Scientist: A phenylalanine at the end of a helix marks this site on Fumarase D from Shimwellia blattae.

The target sequence is: MAEKYVTLSSSEKGGHMDYRNHPLFPEMCRVIGQVVLEIHEFGLAPKSLVIAGMLRTTLAGKQHQLAPETRAAMEMAITLMAPPPDEAP

The starting minibinder is: QEISEEAEARSEKLIKRLKMFLDVAEELAEEGGDPEEALDFVKEIKKYLKKLIKSKKAIPKEIQRFLEKEFLDRIEKQIEILEKKIQEQ

Structure prediction before any mutation:
């Protein structure tokens, strides 16, 4: 009983497919795709660090205008595209 | 020449994106980032902007003058700063 109850998240650190199974995964894909297209329209290379930088800049300038789920999806995308060195495998 | 609503909207979007790209380049250079990637990105932005200014695309003259004065000068200064940073590493 305790194991099945706890498997909901708290005791299985890193056991979930964090981004692919996250409820915000579709919104994360949408915001990443939008940024990639914005970079591509200028003929620039959509490298991961550039994508993360554009998302950070958007959050810094527009966070009060963004839906909460869009903001959370952008934060998740930033971590995916520019993970902290401590979290890299 | 006739300035359409679409040409005005593209010019405004262009300026916003260029500002964002340059802000991202500066972030890449300063926040424990990657000055070599920042330099590559700024050089790509410069190449795009020079092609845009030379092209016969319908950009209002005041926008073209703004791009030359405000963005090209900023870009060239940033390249000098980044090249020095990379050399000193």
């Amino acid at each position: 009983m305790a194991e099945k109850y706890v498997t909901l998240s708290s005791s299985e650190k890193g056991g979930h497919m964090d981004y692919r199974n996250h409820p915000l995964f579709p919104e994360m894909c949408r915001v990443i795709g939008q940024v990639v297209l914005e970079i591509h329209e200028f003929g620039l290379a959509p490298k991961s660090l550039v994508i993360a930088g554009m998302l950070r800049t958007t959050l810094a300038g527009k966070q009060h205008q963004l839906a909460p789920e869009t903001r959370a999806a952008m934060e998740m995308a930033i971590t995916l595209m520019a993970p902290p060195p401590d979290e890299a495998p | 020449q006739e300035i359409s609503e679409e040409a005005e909207a593209r010019s405004e979007k262009l300026i916003k994106r260029l500002k964002m790209f340059l802000d991202v380049a500066e972030e890449l250079a300063e926040e424990g980032g990657d000055p070599e990637e920042a330099l590559d990105f700024v050089k790509e932005i410069k190449k795009y902007l020079k092609k845009l200014i030379k092209s016969k695309k319908a950009i209002p003259k005041e926008i073209q003058r703004f791009l030359e004065k405000e963005f090209l000068d900023r870009i060239e200064k940033q390249i000098e700063i980044l090249e020095k940073k990379i050399q000193e590493q």

What surrounds that ring?

Colleague: The binder's Leu14, Arg17, Leu18, Phe21 and Tyr48 all meet it, the target's Phe42. Structures and outcomes here are computed, with each effect coming from a comparison of predicted interfaces rather than a measurement.

Scientist: Take E27N+Y48F in the binder. Glu27 forms a salt bridge with target Arg56, and Tyr48 rests on target Phe42.

Colleague: The ranking holds steady, so the start remains the working design. Asn27 only grazes target Thr57, Phe48 keeps the ring contact, and binder Arg17 gains a salt bridge to target Glu38.

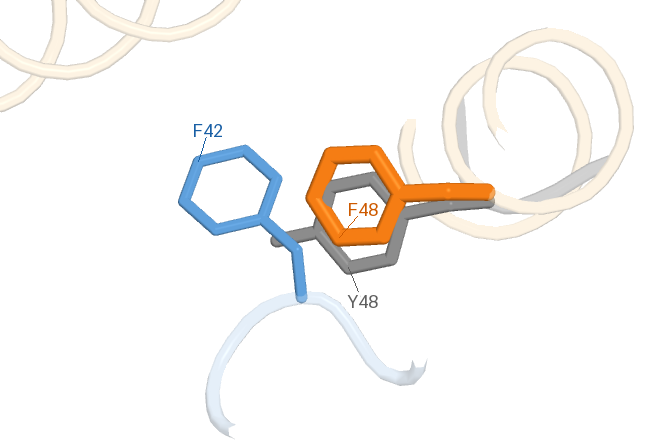
Y48F beside target Phe42, with the old side chain gray, the new one orange and target residues blue. The close-ups each come from a single predicted structure, whose polar contacts are dashed; a bond that most other predictions lack is treated as absent in the text.

Scientist: And E44Q? Binder Glu44 hydrogen-bonds to the backbone of target Ala45.

Colleague: It ranks better and becomes the working design. Gln44 keeps that bond and also packs against target Leu44. A neutral amide probably suits this partly greasy loop better than a charge.

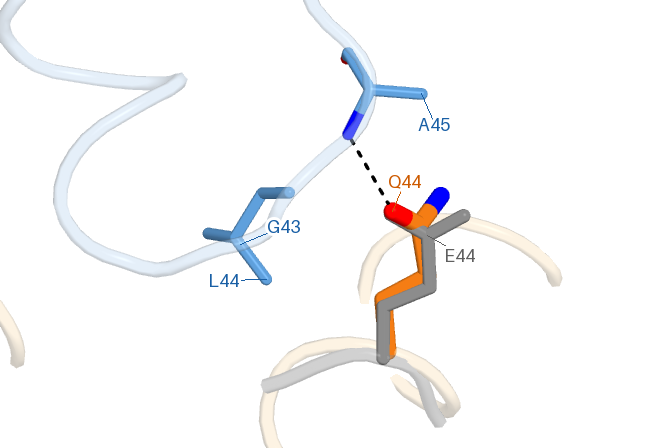
E44Q with target Gly43, Leu44 and Ala45.

Scientist: What about F41K? Binder Phe41 lies against target Leu44 and Val50.

Colleague: That is predicted to be severely damaging, and no reliable binding arrangement emerges. Lysine likely puts a charge where those nonpolar residues need covering.

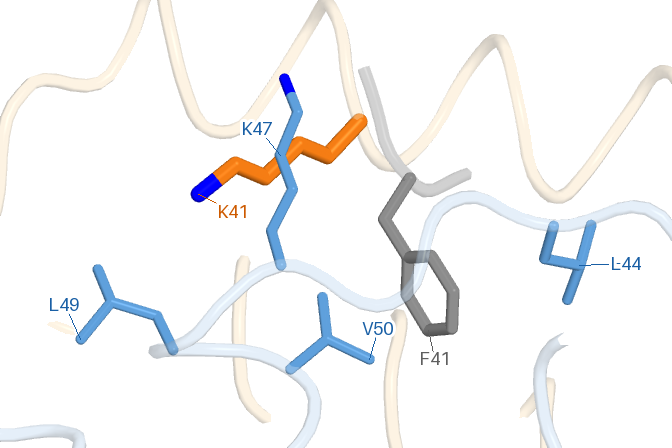
F41K laid onto the earlier pose, with target Leu44, Lys47, Leu49 and Val50.

Scientist: How does F21Y fare? Binder Phe21 contacts target Ile39, Phe42, Leu44 and Met54.

Colleague: It ranks far worse. Tyr21 keeps those partners and hydrogen-bonds to the backbone of target Glu38, but binder Arg17 loses target Glu38 and binder Val24 loses target Val50. Fitting a hydroxyl into this hydrophobic pocket may displace the neighbors.

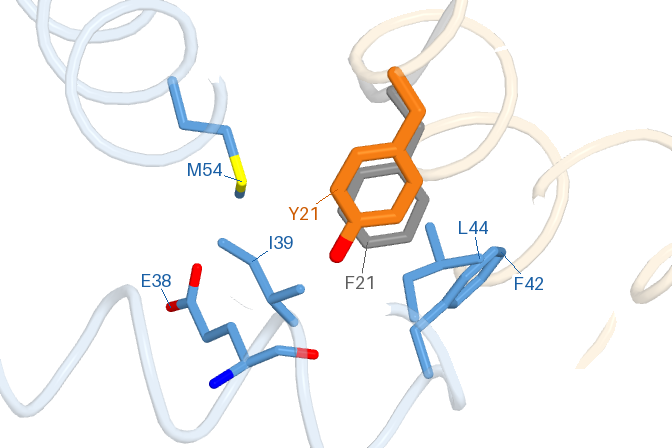
F21Y with target Glu38, Ile39, Phe42, Leu44 and Met54.

Scientist: Consider E27L+E37A. Glu27 pairs with target Arg56, and Glu37 leans on target Lys47.

Colleague: The candidate falls far down the ranking. Leu27 merely brushes target Gly53, Arg56 and Thr57, and Ala37 has no lasting contact. Removing acids beside positive target residues may be costly, though either swap could be responsible.

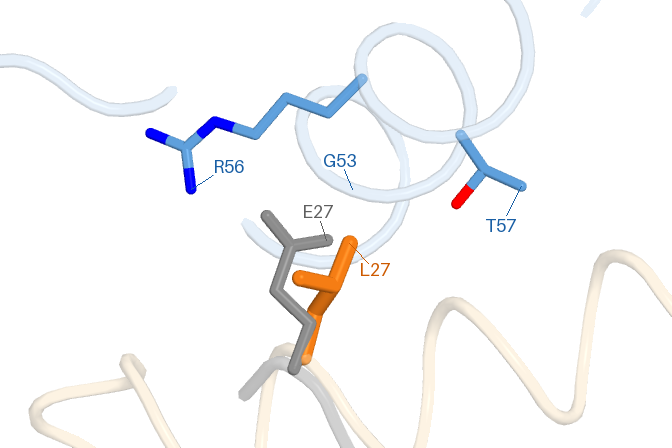
E27L with target Gly53, Arg56 and Thr57.

Scientist: And R17F+D34L? Arg17 packs against target Glu38 and Phe42, while Asp34 skims target Leu49.

Colleague: Heavy damage is predicted, with no dependable placement of the binder. A rigid ring may fit poorly beside the target's glutamate, but the loop swap could also matter.

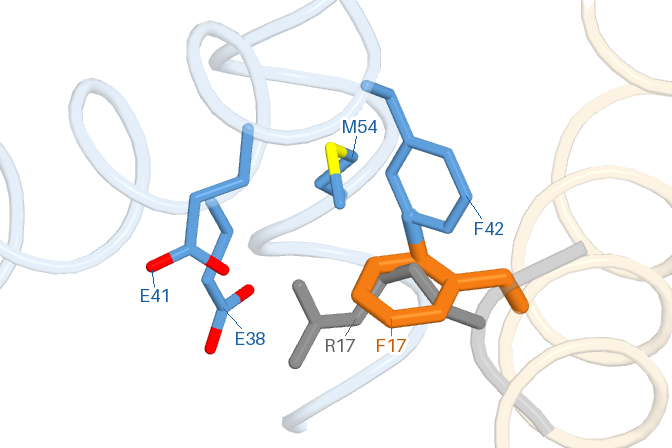
R17F with target Glu38, Glu41, Phe42 and Met54.

Scientist: What of M20F+D34H? Met20 covers target Met54, Thr57 and Thr58, and Asp34 again hardly reaches target Leu49.

Colleague: The pair is predicted to be advantageous and joins the working design. Phe20 lies on target Met54 and Thr57, and His34 packs against Leu49. Binder Val24 gains target Thr57 and binder Leu28 gains target Val50, while some other contacts lapse. The rings plausibly cover this helix better, though neither earns the credit alone.

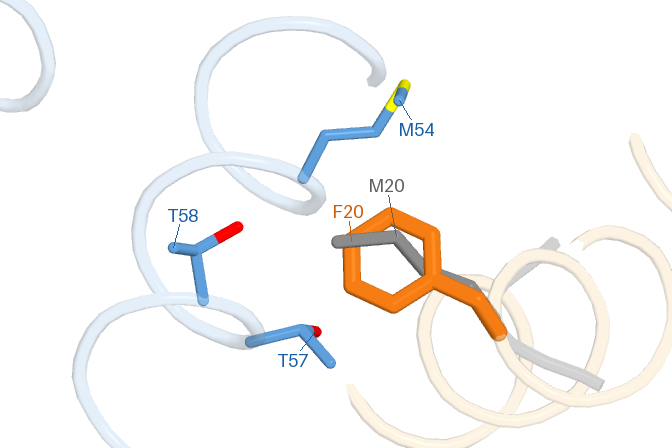
M20F with target Met54, Thr57 and Thr58.

Scientist: Does Y48F matter by itself? Tyr48 still touches target Phe42.

Colleague: It is predicted to be tolerated, without gain, so tyrosine stays. Phe48 makes the same contact, suggesting that the hydroxyl is dispensable.

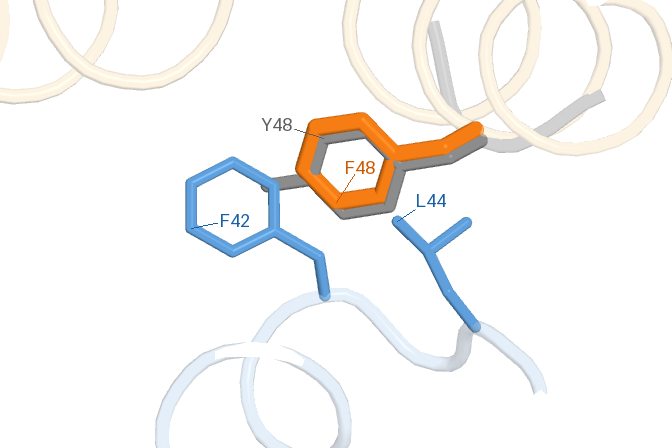
Y48F with target Phe42 and Leu44.

Scientist: How about R17M+D40E? Arg17 bridges to target Glu38 and rests on Phe42, and Asp40 bridges to target Lys47.

Colleague: The candidate ranks about level and is not adopted. Met17 still packs on target Phe42, while Glu40 finds no regular partner. Both salt bridges seem expendable, perhaps because water competes for surface charges.

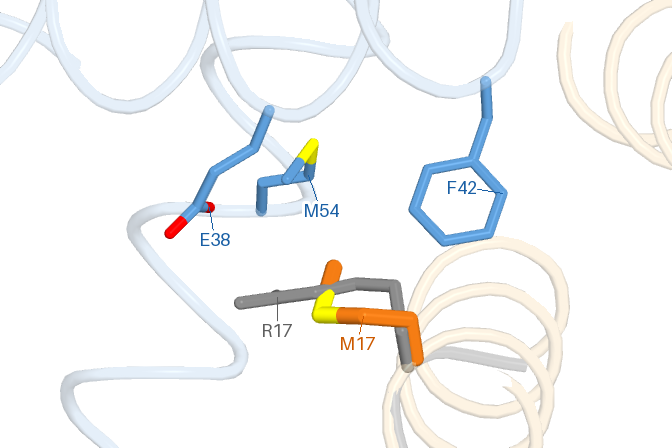
R17M with target Glu38, Phe42 and Met54.

Scientist: And F20L+E27K? Phe20 sits on target Met54 and Thr57, and Glu27 pairs with target Arg56.

Colleague: That ranks worse. Leu20 keeps the same partners, but Lys27 only brushes target Thr57, and binder Val24 and Leu28 lose their recent gains. A smaller side chain at 20, repulsion from the target's arginine, or both could explain it.

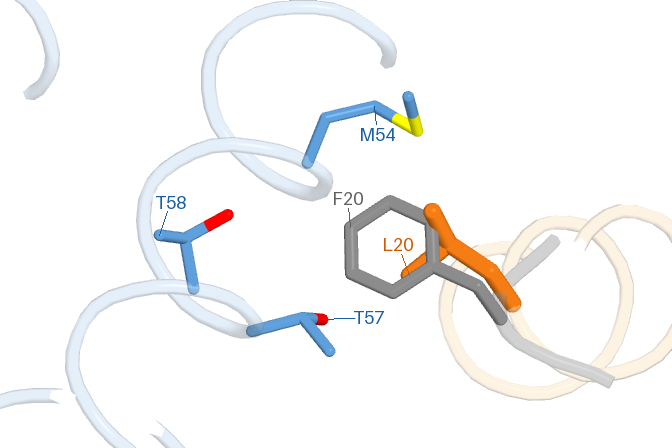
F20L with target Met54, Thr57 and Thr58.

Scientist: What happens with E30P? Binder Glu30 has no persistent target contact.

Colleague: The prediction is that it is damaging. Pro30 has none either, but binder Leu28 loses target Val50. Proline lacks the backbone hydrogen that helices use for bonding, so it probably distorts the end of the first helix.

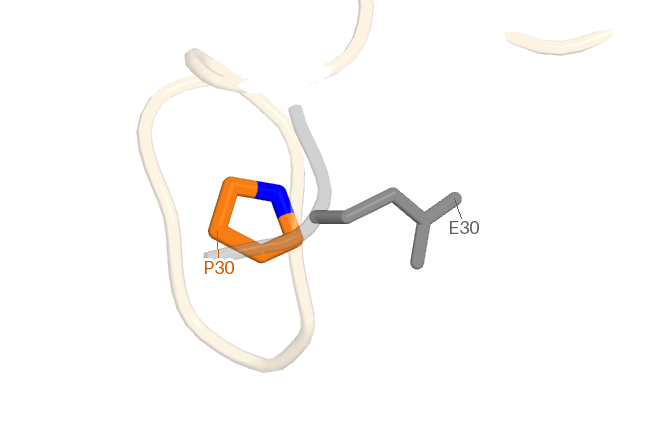
E30P, with no target residue close enough to draw.

Scientist: Take R17Y+L28R. Arg17 meets target Glu38 and Phe42, and Leu28 covers target Leu49 and Val50.

Colleague: It ranks far worse, and the complex cannot be modelled with confidence. Arginine on that greasy patch is a likely cause, as is another ring at 17.

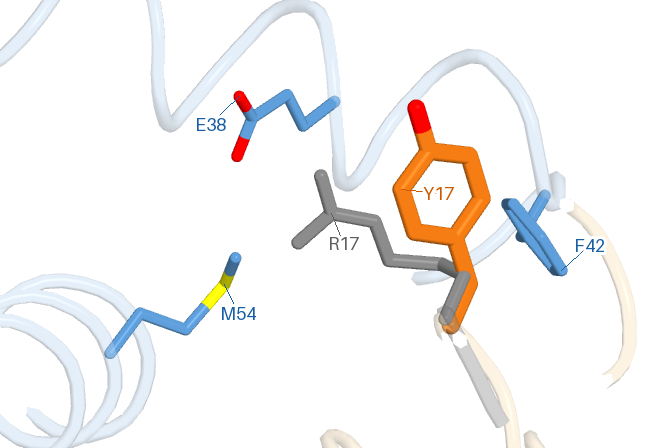
R17Y laid onto the earlier pose, with target Glu38, Phe42 and Met54.

Scientist: What about E27N+F71I? Glu27 has its salt bridge to target Arg56, and Phe71, in the binder's third helix, has no stable target contact.

Colleague: This candidate ranks better and becomes the working design. Asn27 hydrogen-bonds to and packs against target Arg56, which binder Glu31 now also touches. Ile71 stays off the interface but might alter the binder's own packing. E27N brought no gain in its earlier pairing, so the credit is unresolved.

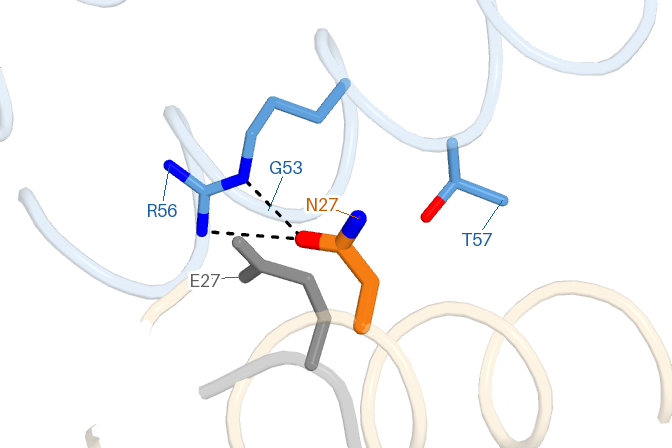
E27N with target Gly53, Arg56 and Thr57.

Scientist: And G33Q? Binder Gly33 is in a loop, clear of the target.

Colleague: The ranking is essentially unchanged, so glycine stays. Gln33 makes no contact, while target Arg56 loses the hydrogen bond from binder Asn27 and the touch of binder Glu31. Those interactions apparently count for little.

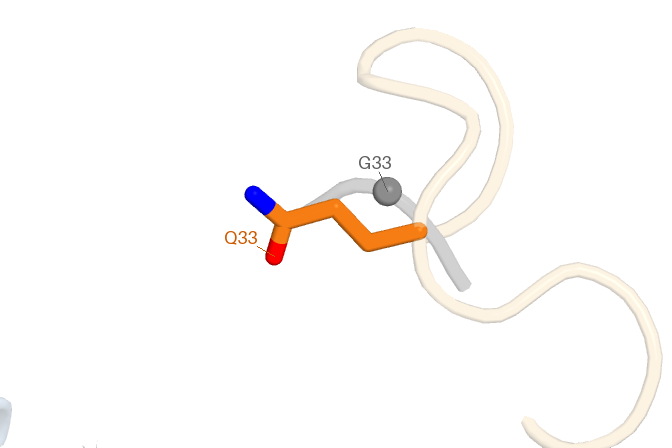
G33Q, with no target residue near enough to show.

Scientist: How does S4T+Q87A do? Ser4 and Gln87, near the binder's ends, don't engage the target.

Colleague: It is predicted to be tolerated and is not kept. The replacements don't engage it either, which likely explains the tie.

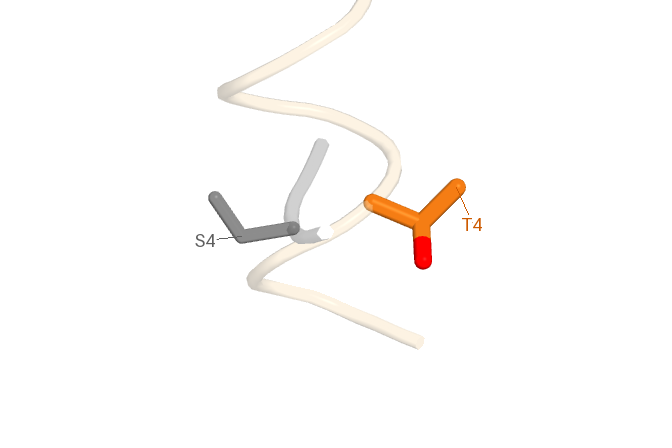
S4T, with the old binder laid onto the new pose and no target residue close enough to draw.

Scientist: And G33Q+K61P? Neither Gly33 nor Lys61, in the third helix, holds on to the target.

Colleague: Its rank is about the same, and the working design stands. Both positions stay out of contact, while binder Asn27 shifts its hydrogen bond from target Arg56 to Thr57. This proline may be harmless because it lies away from the helices that carry the interface.

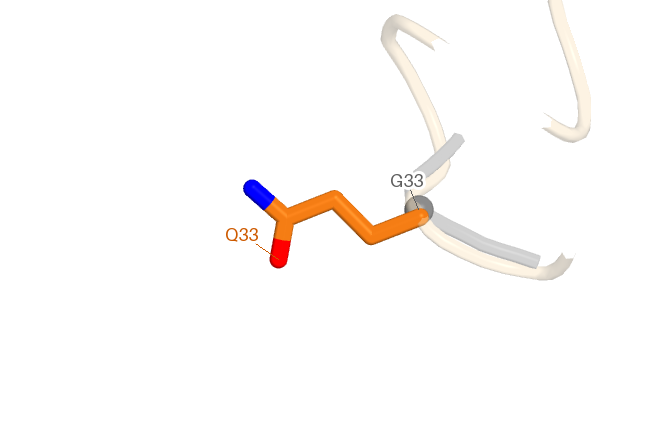
G33Q, with no target residue within drawing range.

Scientist: Consider V24K+Q44F. Val24 sits against target Gly53, Met54 and Thr57, and Gln44 now lightly touches target Leu44 and Ala45.

Colleague: Severe damage is predicted, leaving no trustworthy pose. Lysine probably cannot fit where valine nestles against the target's helix, though Phe44 may contribute.

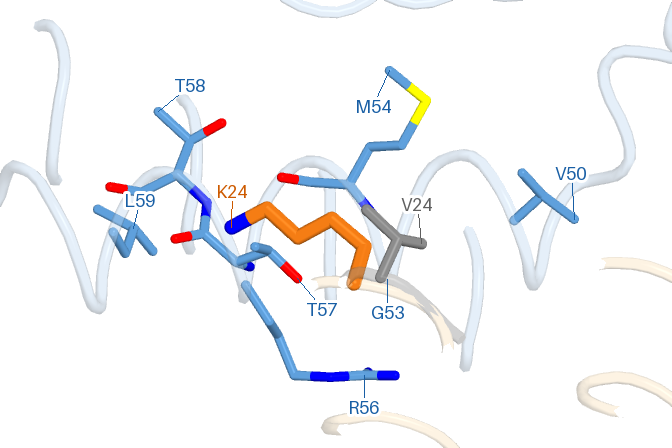
V24K laid onto the earlier pose, with target residues including Gly53, Met54 and Thr57.

Scientist: What of F21N+V24M? Phe21 contacts target Phe42, Leu44 and Met54, and Val24 meets target Gly53, Met54 and Thr57.

Colleague: It ranks far worse. Asn21 scarcely reaches target Phe42 and Met54. Met24 keeps valine's partners, but binder Asn27 loses target Arg56 and binder Leu28 loses target Val50. Asparagine likely leaves the pocket underfilled, and methionine may push the helices apart.

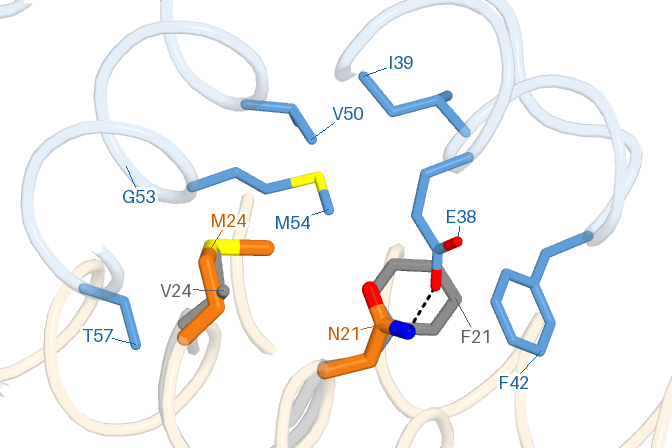
V24M and F21N, with target residues including Phe42, Gly53, Met54 and Thr57.

Scientist: Which design comes out on top?

Colleague: The one carrying M20F+E27N+D34H+E44Q+F71I. It ranks far better than the start, and its predicted interface is confident.

Its sequence is: QEISEEAEARSEKLIKRLKFFLDVAENLAEEGGHPEEALDFVKQIKKYLKKLIKSKKAIPKEIQRFLEKEILDRIEKQIEILEKKIQEQ

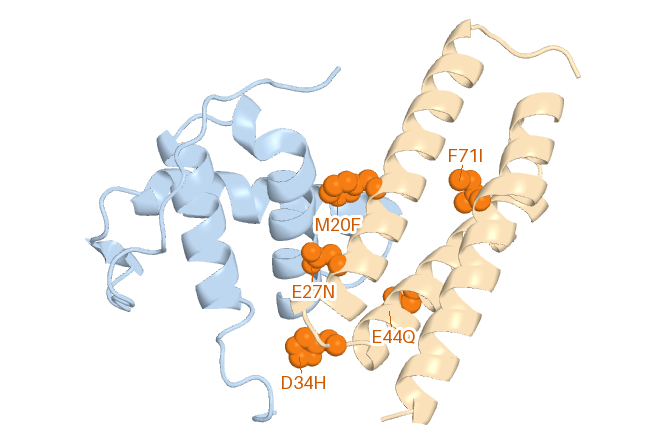
The whole final complex, with the target pale blue, the binder pale orange and side chains that differ from the start as orange spheres.

Scientist: So what does this target want?

Colleague: The predictions favor a hydrophobic center: binder Phe21 against target Phe42, Leu44 and Met54, and binder Phe41 over target Leu44 and Val50. Binder Leu14, Leu18 and either ring at 48 surround target Phe42. Paired swaps also point to a compact Val24, a nonpolar Leu28 and an aromatic Phe20 along the target helix from Leu49 to Thr57.

At the binder's rim, they favor glutamine over glutamate at 44 and, less certainly, histidine at 34, asparagine or glutamate at 27, and a flexible side chain at 17. Individual salt bridges seem negotiable. They disfavor charges or polar groups in the center, even an added hydroxyl at 21, and proline at 30 in the first helix.